# Interface Replacements in an Antibody Fv Against a DUF1488 Domain-Containing Protein

The target is the DUF1488 domain-containing protein from *Paraburkholderia aspalathi*.

Target sequence: MEIVFPTPDAVSFEDGHAVFDAIVDGEPVNCLITEGALSAAALVDHIIPRKEAFSIGRSSIFEAVTRILKASPGVPVVLTWADLTMASVSAS

Starting antibody Fv, heavy chain (HC) and light chain (LC), each numbered sequentially: VH: DVQLKQSGSSLVQPSQSLSVTCTVSGFSLTNYVVHWVRQSPGKGLEWLGVIIRDGRAMYNAAFISRLSITKDNSKSQVFFKMNSLQARDTAIYYCARFLTTRGFGGGMDYWGQGTSVTVSS VL: DIQVTQTPSSLSASLGGKVTITCKTSQDLRNRLAWYQHKPGKGPRLLIHYSSNLQPGIPSRFSGSGSGRDYSFSISNLEPEDIATYYCLQVSDSITFGGGTKLEIK

All structures and binding effects reported here are computed predictions; none has been measured.

## 1. HC N31S + HC G103T

N31, in CDR-H1, pairs backbone to backbone with target V89. G103, in CDR-H3, uses its backbone to hydrogen-bond target D83. The round replaces both, with serine and threonine.

Binding affinity following N31S + G103T is predicted to turn out much lower. The model gives no trustworthy placement for the variant, so its new contacts cannot be read. One plausible reason is that threonine adds bulk where glycine had no side chain. The incumbent is still the starting design.

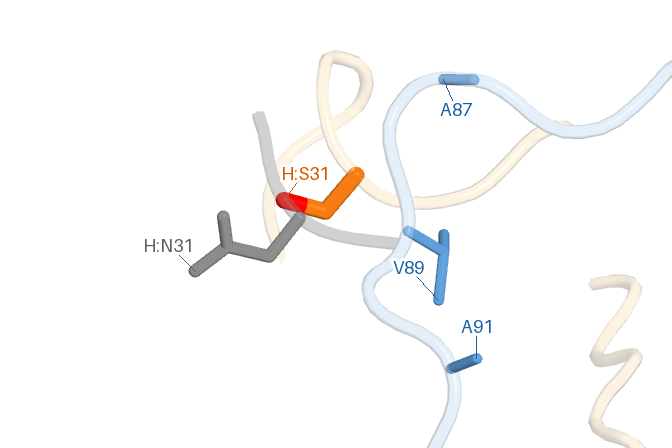
HC N31S in close-up, with the old side chain in gray, the new one in orange and target residues A87, V89 and A91 in blue. Throughout, dashed lines are the polar contacts of just the one model drawn; the text counts only contacts that most of the models share.

## 2. HC R53S + LC S94K

R53, in CDR-H2, lies against target V89 but also close to R67, which carries the same positive charge. S94, in CDR-L3, makes only slight contact with target W81.

In the R53S + S94K variant, the binder's predicted hold on the target is essentially unchanged. S53 only grazes T85 and M86, while K94 now rests against W81. Elsewhere, HC H35 and F98 lose their contact with M86. Relief from the R53–R67 repulsion may offset the lost contacts. The incumbent does not change.

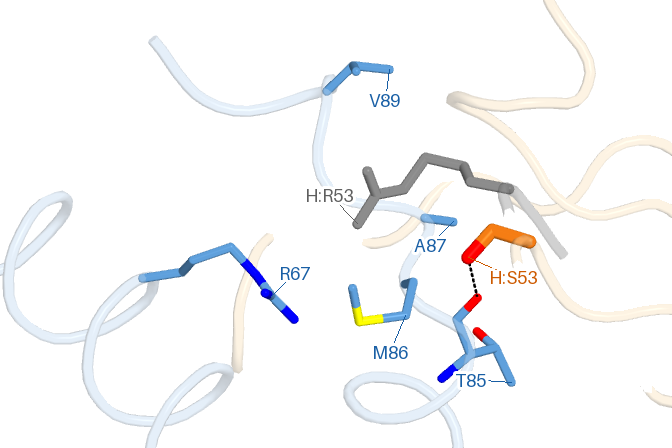
HC R53S in close-up, with target residues R67, T85, M86, A87 and V89.

## 3. LC R30Y + LC R32E

Both arginines sit in CDR-L1. R30 hydrogen-bonds target H17 and lies against V78; R32 also contacts V78 and hydrogen-bonds its backbone.

With R30Y + R32E, binding is predicted to weaken. No reliable pose emerges, so the fate of these contacts is unknown. Glutamate reverses the charge of a side chain that had been holding V78, which may be the larger disturbance, though this round cannot separate the two replacements. The incumbent stands.

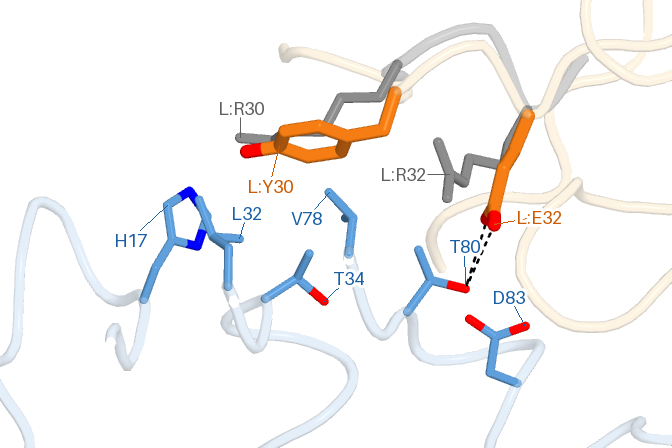
LC R30Y and LC R32E in close-up, with target residues H17, L32, T34, V78, T80 and D83.

## 4. LC D93R

D93, in CDR-L3, hydrogen-bonds target T34 and the backbone of W81, and also lies against W81. Arginine is longer and carries the opposite charge.

Binding affinity following D93R is predicted to turn out much lower. The model again offers no dependable pose. Arginine probably cannot reproduce aspartate's pair of hydrogen bonds in this setting. The incumbent keeps D93.

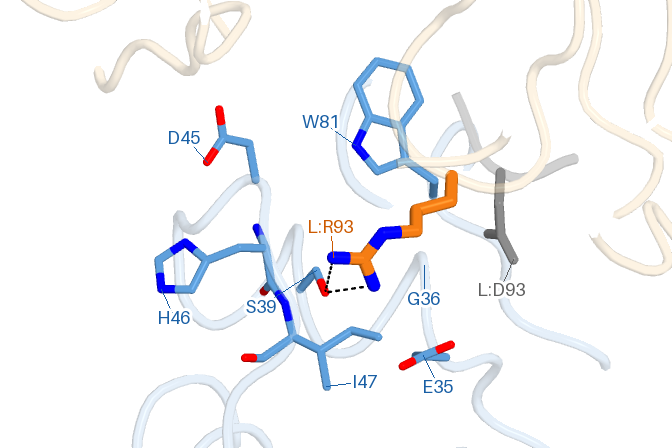
LC D93R in close-up, with target residues E35, G36, S39, D45, H46, I47 and W81.

## 5. HC R53S + HC R102P

R53S returns with a different partner. R102, in CDR-H3, lies against target A71 and hydrogen-bonds S90, while R53 still faces the like charge of R67.

In the R53S + R102P variant, the binder's hold on the target is predicted to be stronger. P102 settles against I68, and S53 lightly contacts T85 and M86. The gain comes despite lost contacts from HC Y32 to S88 and from H35 and F98 to M86. Nonpolar proline is a reasonable match for I68, but the two replacements are not separated. Both enter the incumbent.

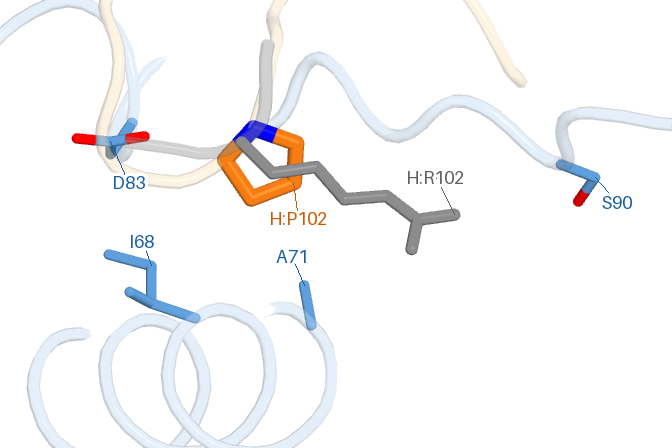
HC R102P in close-up, with target residues I68, A71, D83 and S90.

## 6. HC I52R + LC D93A

I52, in CDR-H2, lies against target T85. In the new incumbent, LC D93 sits near E35, another negative charge.

With I52R + D93A, binding is predicted to hold steady. R52 hydrogen-bonds the backbones of A40 and L84 and contacts L43 and T85; A93 only skims G36 and W81. HC S53 also gains hydrogen bonds to T85 and A87. Why so many added contacts bring no benefit is not evident from the interface. The incumbent retains I52 and D93.

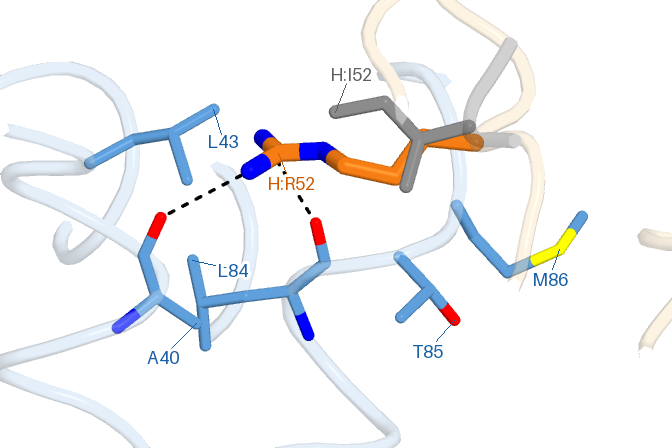
HC I52R in close-up, with target residues A40, L43, L84, T85 and M86.

## 7. HC T100R

T100, in CDR-H3, makes light contact with target A82 and D83. Arginine brings a positive charge near D83, along with much greater length.

Binding affinity following T100R is predicted to turn out much lower. No credible pose is available to show whether R100 reaches D83. The long side chain may simply be too large for this spot. T100 remains in the incumbent.

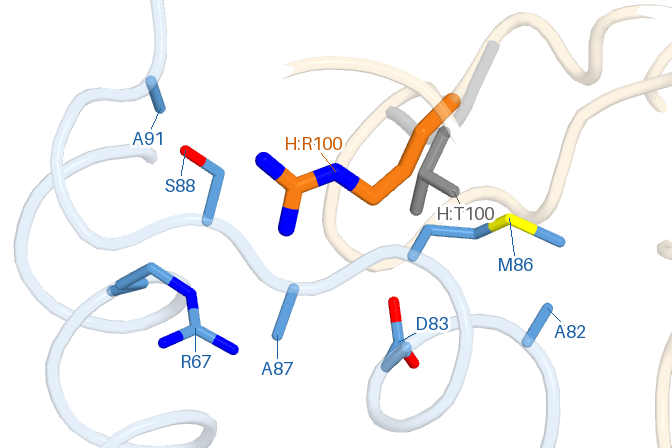
HC T100R in close-up, with target residues R67, A82, D83, M86, A87, S88 and A91.

## 8. HC R56K + HC L99P

R56, in CDR-H2, lies against target L43. L99, in CDR-H3, has no steady contact with the target.

In the R56K + L99P variant, the binder's hold on the target is predicted to be weaker. K56 keeps the L43 contact, and P99 still makes none, so the direct contacts do not explain the loss. Proline's rigidity may disturb the CDR-H3 loop from within. The incumbent is unaltered.

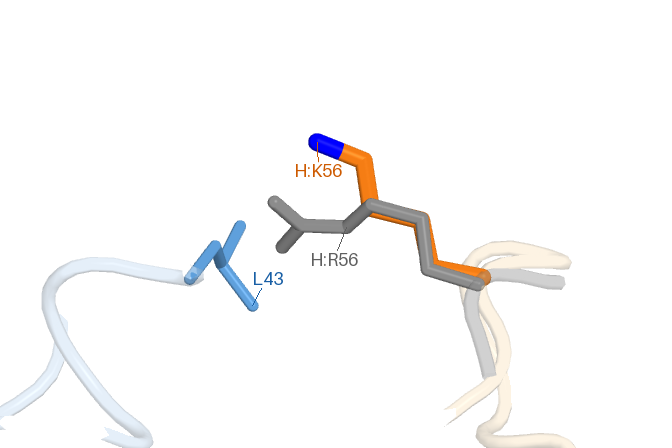
HC R56K in close-up, with target residue L43.

## 9. HC V50T + LC S92E

V50, in CDR-H2, lies against target W81. S92, in CDR-L3, lightly touches T34, T80 and W81.

With V50T + S92E, binding is predicted to weaken greatly. The variant has no pose firm enough to interpret. Threonine's added polarity may suit the W81 surface less well than valine does, but S92E could equally be responsible. Neither replacement is carried forward.

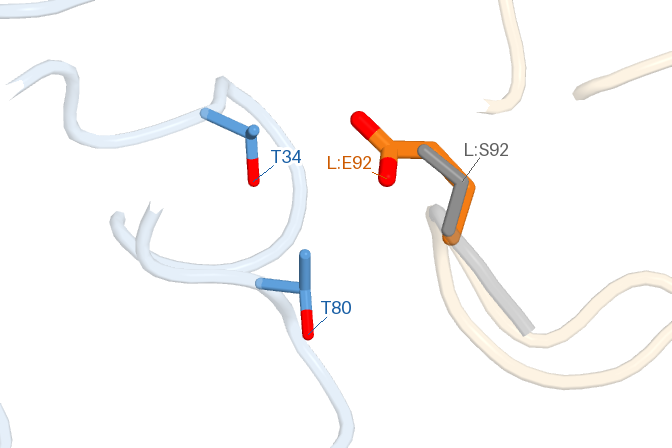
LC S92E in close-up, with target residues T34 and T80.

## 10. HC N31S + HC T100H

N31S comes back, now beside a new choice at position 100. In the incumbent, N31 brushes A87, S88 and V89, and T100 makes light contact with A82 and D83.

Binding affinity following N31S + T100H is predicted to turn out higher. S31 still grazes A87 and S88. H100 lies against A82, D83 and M86 and hydrogen-bonds D83. HC H35 and F98 recover contact with M86, though R56 loses L43. Histidine's ring offers both contact surface and polarity, a likely advantage here. Both replacements join the incumbent.

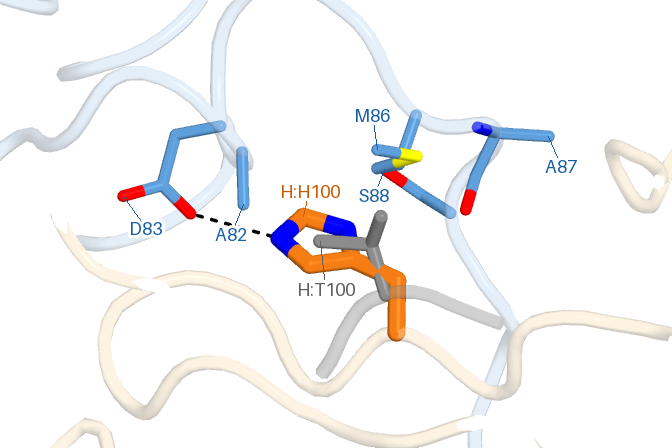
HC T100H in close-up, with target residues A82, D83, M86, A87 and S88.

## 11. HC M58L + HC G103T

M58, in CDR-H2, lies against target W81 and T85. G103 holds D83 through its backbone, as it did at the start.

In the M58L + G103T variant, the binder's hold on the target is predicted to be much weaker. L58 keeps both of methionine's contacts, whereas T103 loses the D83 bond and only grazes S72. That lost bond is the likelier cause, although the replacements were made together. The incumbent keeps M58 and G103.

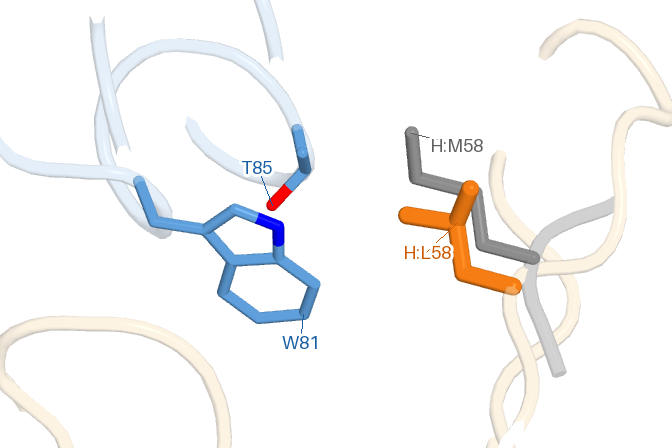
HC M58L in close-up, with target residues W81 and T85.

## 12. LC R30Y

R30Y is now tried without R32E. In the incumbent, R30 lies against target V78.

With R30Y, binding is predicted to improve. Y30 hydrogen-bonds H17 and contacts T34 and V78. Tyrosine's aromatic ring and hydroxyl plausibly suit this mixed patch. The result also casts suspicion on R32E in round 3, though the surrounding design has since changed. R30Y enters the incumbent.

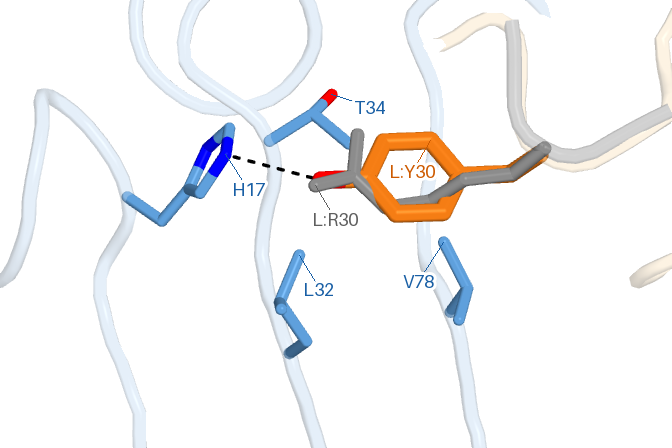
LC R30Y in close-up, with target residues H17, L32, T34 and V78.

## 13. LC V91W + LC S92H

Both positions are in CDR-L3. V91 lightly touches target A82; S92 pairs backbone to backbone with W81.

Binding affinity following V91W + S92H is predicted to turn out lower. W91 lies against A82, while H92 contacts T80 and shifts its backbone pairing to A82. LC R32 gains a salt bridge with D83, but G103 loses its bond to D83 and Y30 its bond to H17. The two larger side chains may push established contacts out of place. The incumbent is retained.

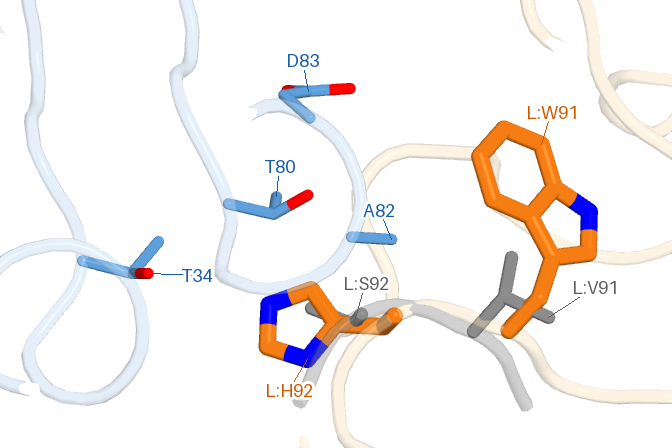
LC V91W and LC S92H in close-up, with target residues T34, T80, A82 and D83.

## 14. LC S92D

Here S92 is replaced alone; its backbone pairing with target W81 is the contact at stake.

In the S92D variant, the binder's hold on the target is predicted to be weaker. D92 lies against T80, but the W81 pairing disappears. Neighboring D93 gains hydrogen bonds to T34 and the backbone of G36, evidently without compensating. A side chain larger than serine may disturb the pairing. S92 stays in the incumbent.

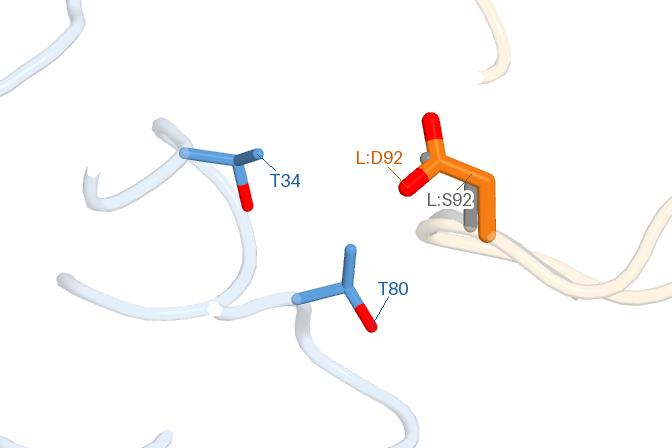
LC S92D in close-up, with target residues T34 and T80.

## 15. HC G105P + LC D93R

G105, in CDR-H3, has no steady target contact. D93R, first seen in round 4, returns in a changed design where D93 only skims G36 and W81.

With G105P + D93R, binding is predicted to improve. P105 lies against A82; R93 forms a salt bridge with E35 and contacts G36. HC H100 also pairs with V89 through its backbone. Opposite charges at R93 and E35 offer a likely reason, but the contacts do not show why D93R fares differently here than in round 4. Both replacements enter the incumbent.

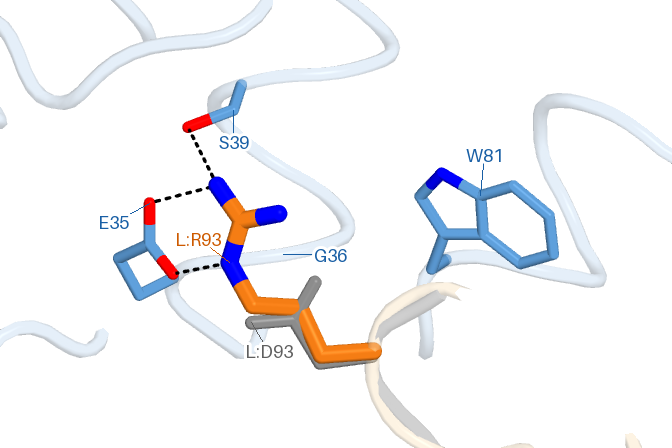
LC D93R in close-up, with target residues E35, G36, S39 and W81.

## 16. LC R32G + LC R93S

R32 hydrogen-bonds the backbone of target V78 and contacts V78 and T80. R93 supplies the salt bridge to E35.

Binding affinity following R32G + R93S is predicted to turn out much lower. G32 has no steady contact, S93 only grazes G36 and W81, and the whole pose shifts. HC H35 and V50 lose M86. Removing two charged side chains that anchor the light chain probably matters, though their shares cannot be divided. The incumbent keeps both arginines.

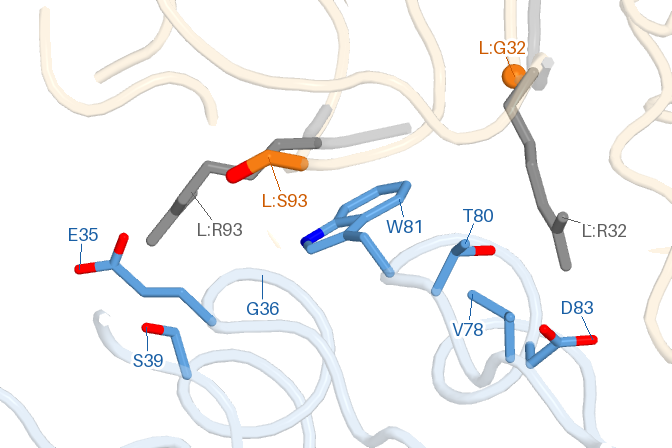
LC R32G and LC R93S in close-up, with target residues E35, G36, S39, V78, T80, W81 and D83.

## Final design

The overall best is the round 15 design, with HC N31S, R53S, T100H, R102P and G105P plus LC R30Y and D93R. Its binding is predicted to be far stronger than that of the starting design.

Final sequence: VH: DVQLKQSGSSLVQPSQSLSVTCTVSGFSLTSYVVHWVRQSPGKGLEWLGVIISDGRAMYNAAFISRLSITKDNSKSQVFFKMNSLQARDTAIYYCARFLHTPGFPGGMDYWGQGTSVTVSS VL: DIQVTQTPSSLSASLGGKVTITCKTSQDLYNRLAWYQHKPGKGPRLLIHYSSNLQPGIPSRFSGSGSGRDYSFSISNLEPEDIATYYCLQVSRSITFGGGTKLEIK

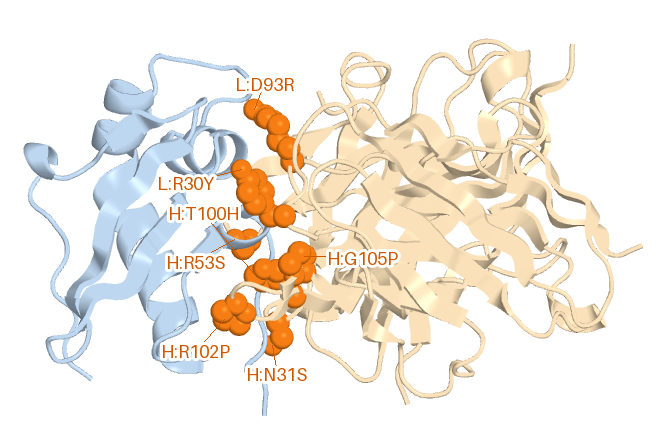
The whole final complex, with the target in pale blue, the binder in pale orange and the side chains that differ from the start as orange spheres.

## What this target wants from a binder

The predictions favor a nonpolar heavy-chain center: V33, H35, V50 and F98 around target M86, with M58 against W81 and T85. In CDR-H3, position 100 favors histidine, which engages D83, over arginine. Position 103 favors glycine: threonine accompanies a large predicted loss both times, though never alone. Proline at 102 and 105 meets I68 and A82, but each arrived with a partner.

On the light chain, position 30 favors tyrosine, which reaches H17 and V78. Position 32 appears to need arginine, since both designs that lose it are predicted to fare worse, each alongside another replacement. Position 92 favors small serine; aspartate alone weakens predicted binding, and glutamate and histidine appear only in weaker pairs. Arginine at 93 can pair with E35, but its value depends on the surrounding design.

The main things to avoid are bulk at HC 103 and LC 92, a long charged side chain at HC 100, and loss of the light-chain arginine at 32.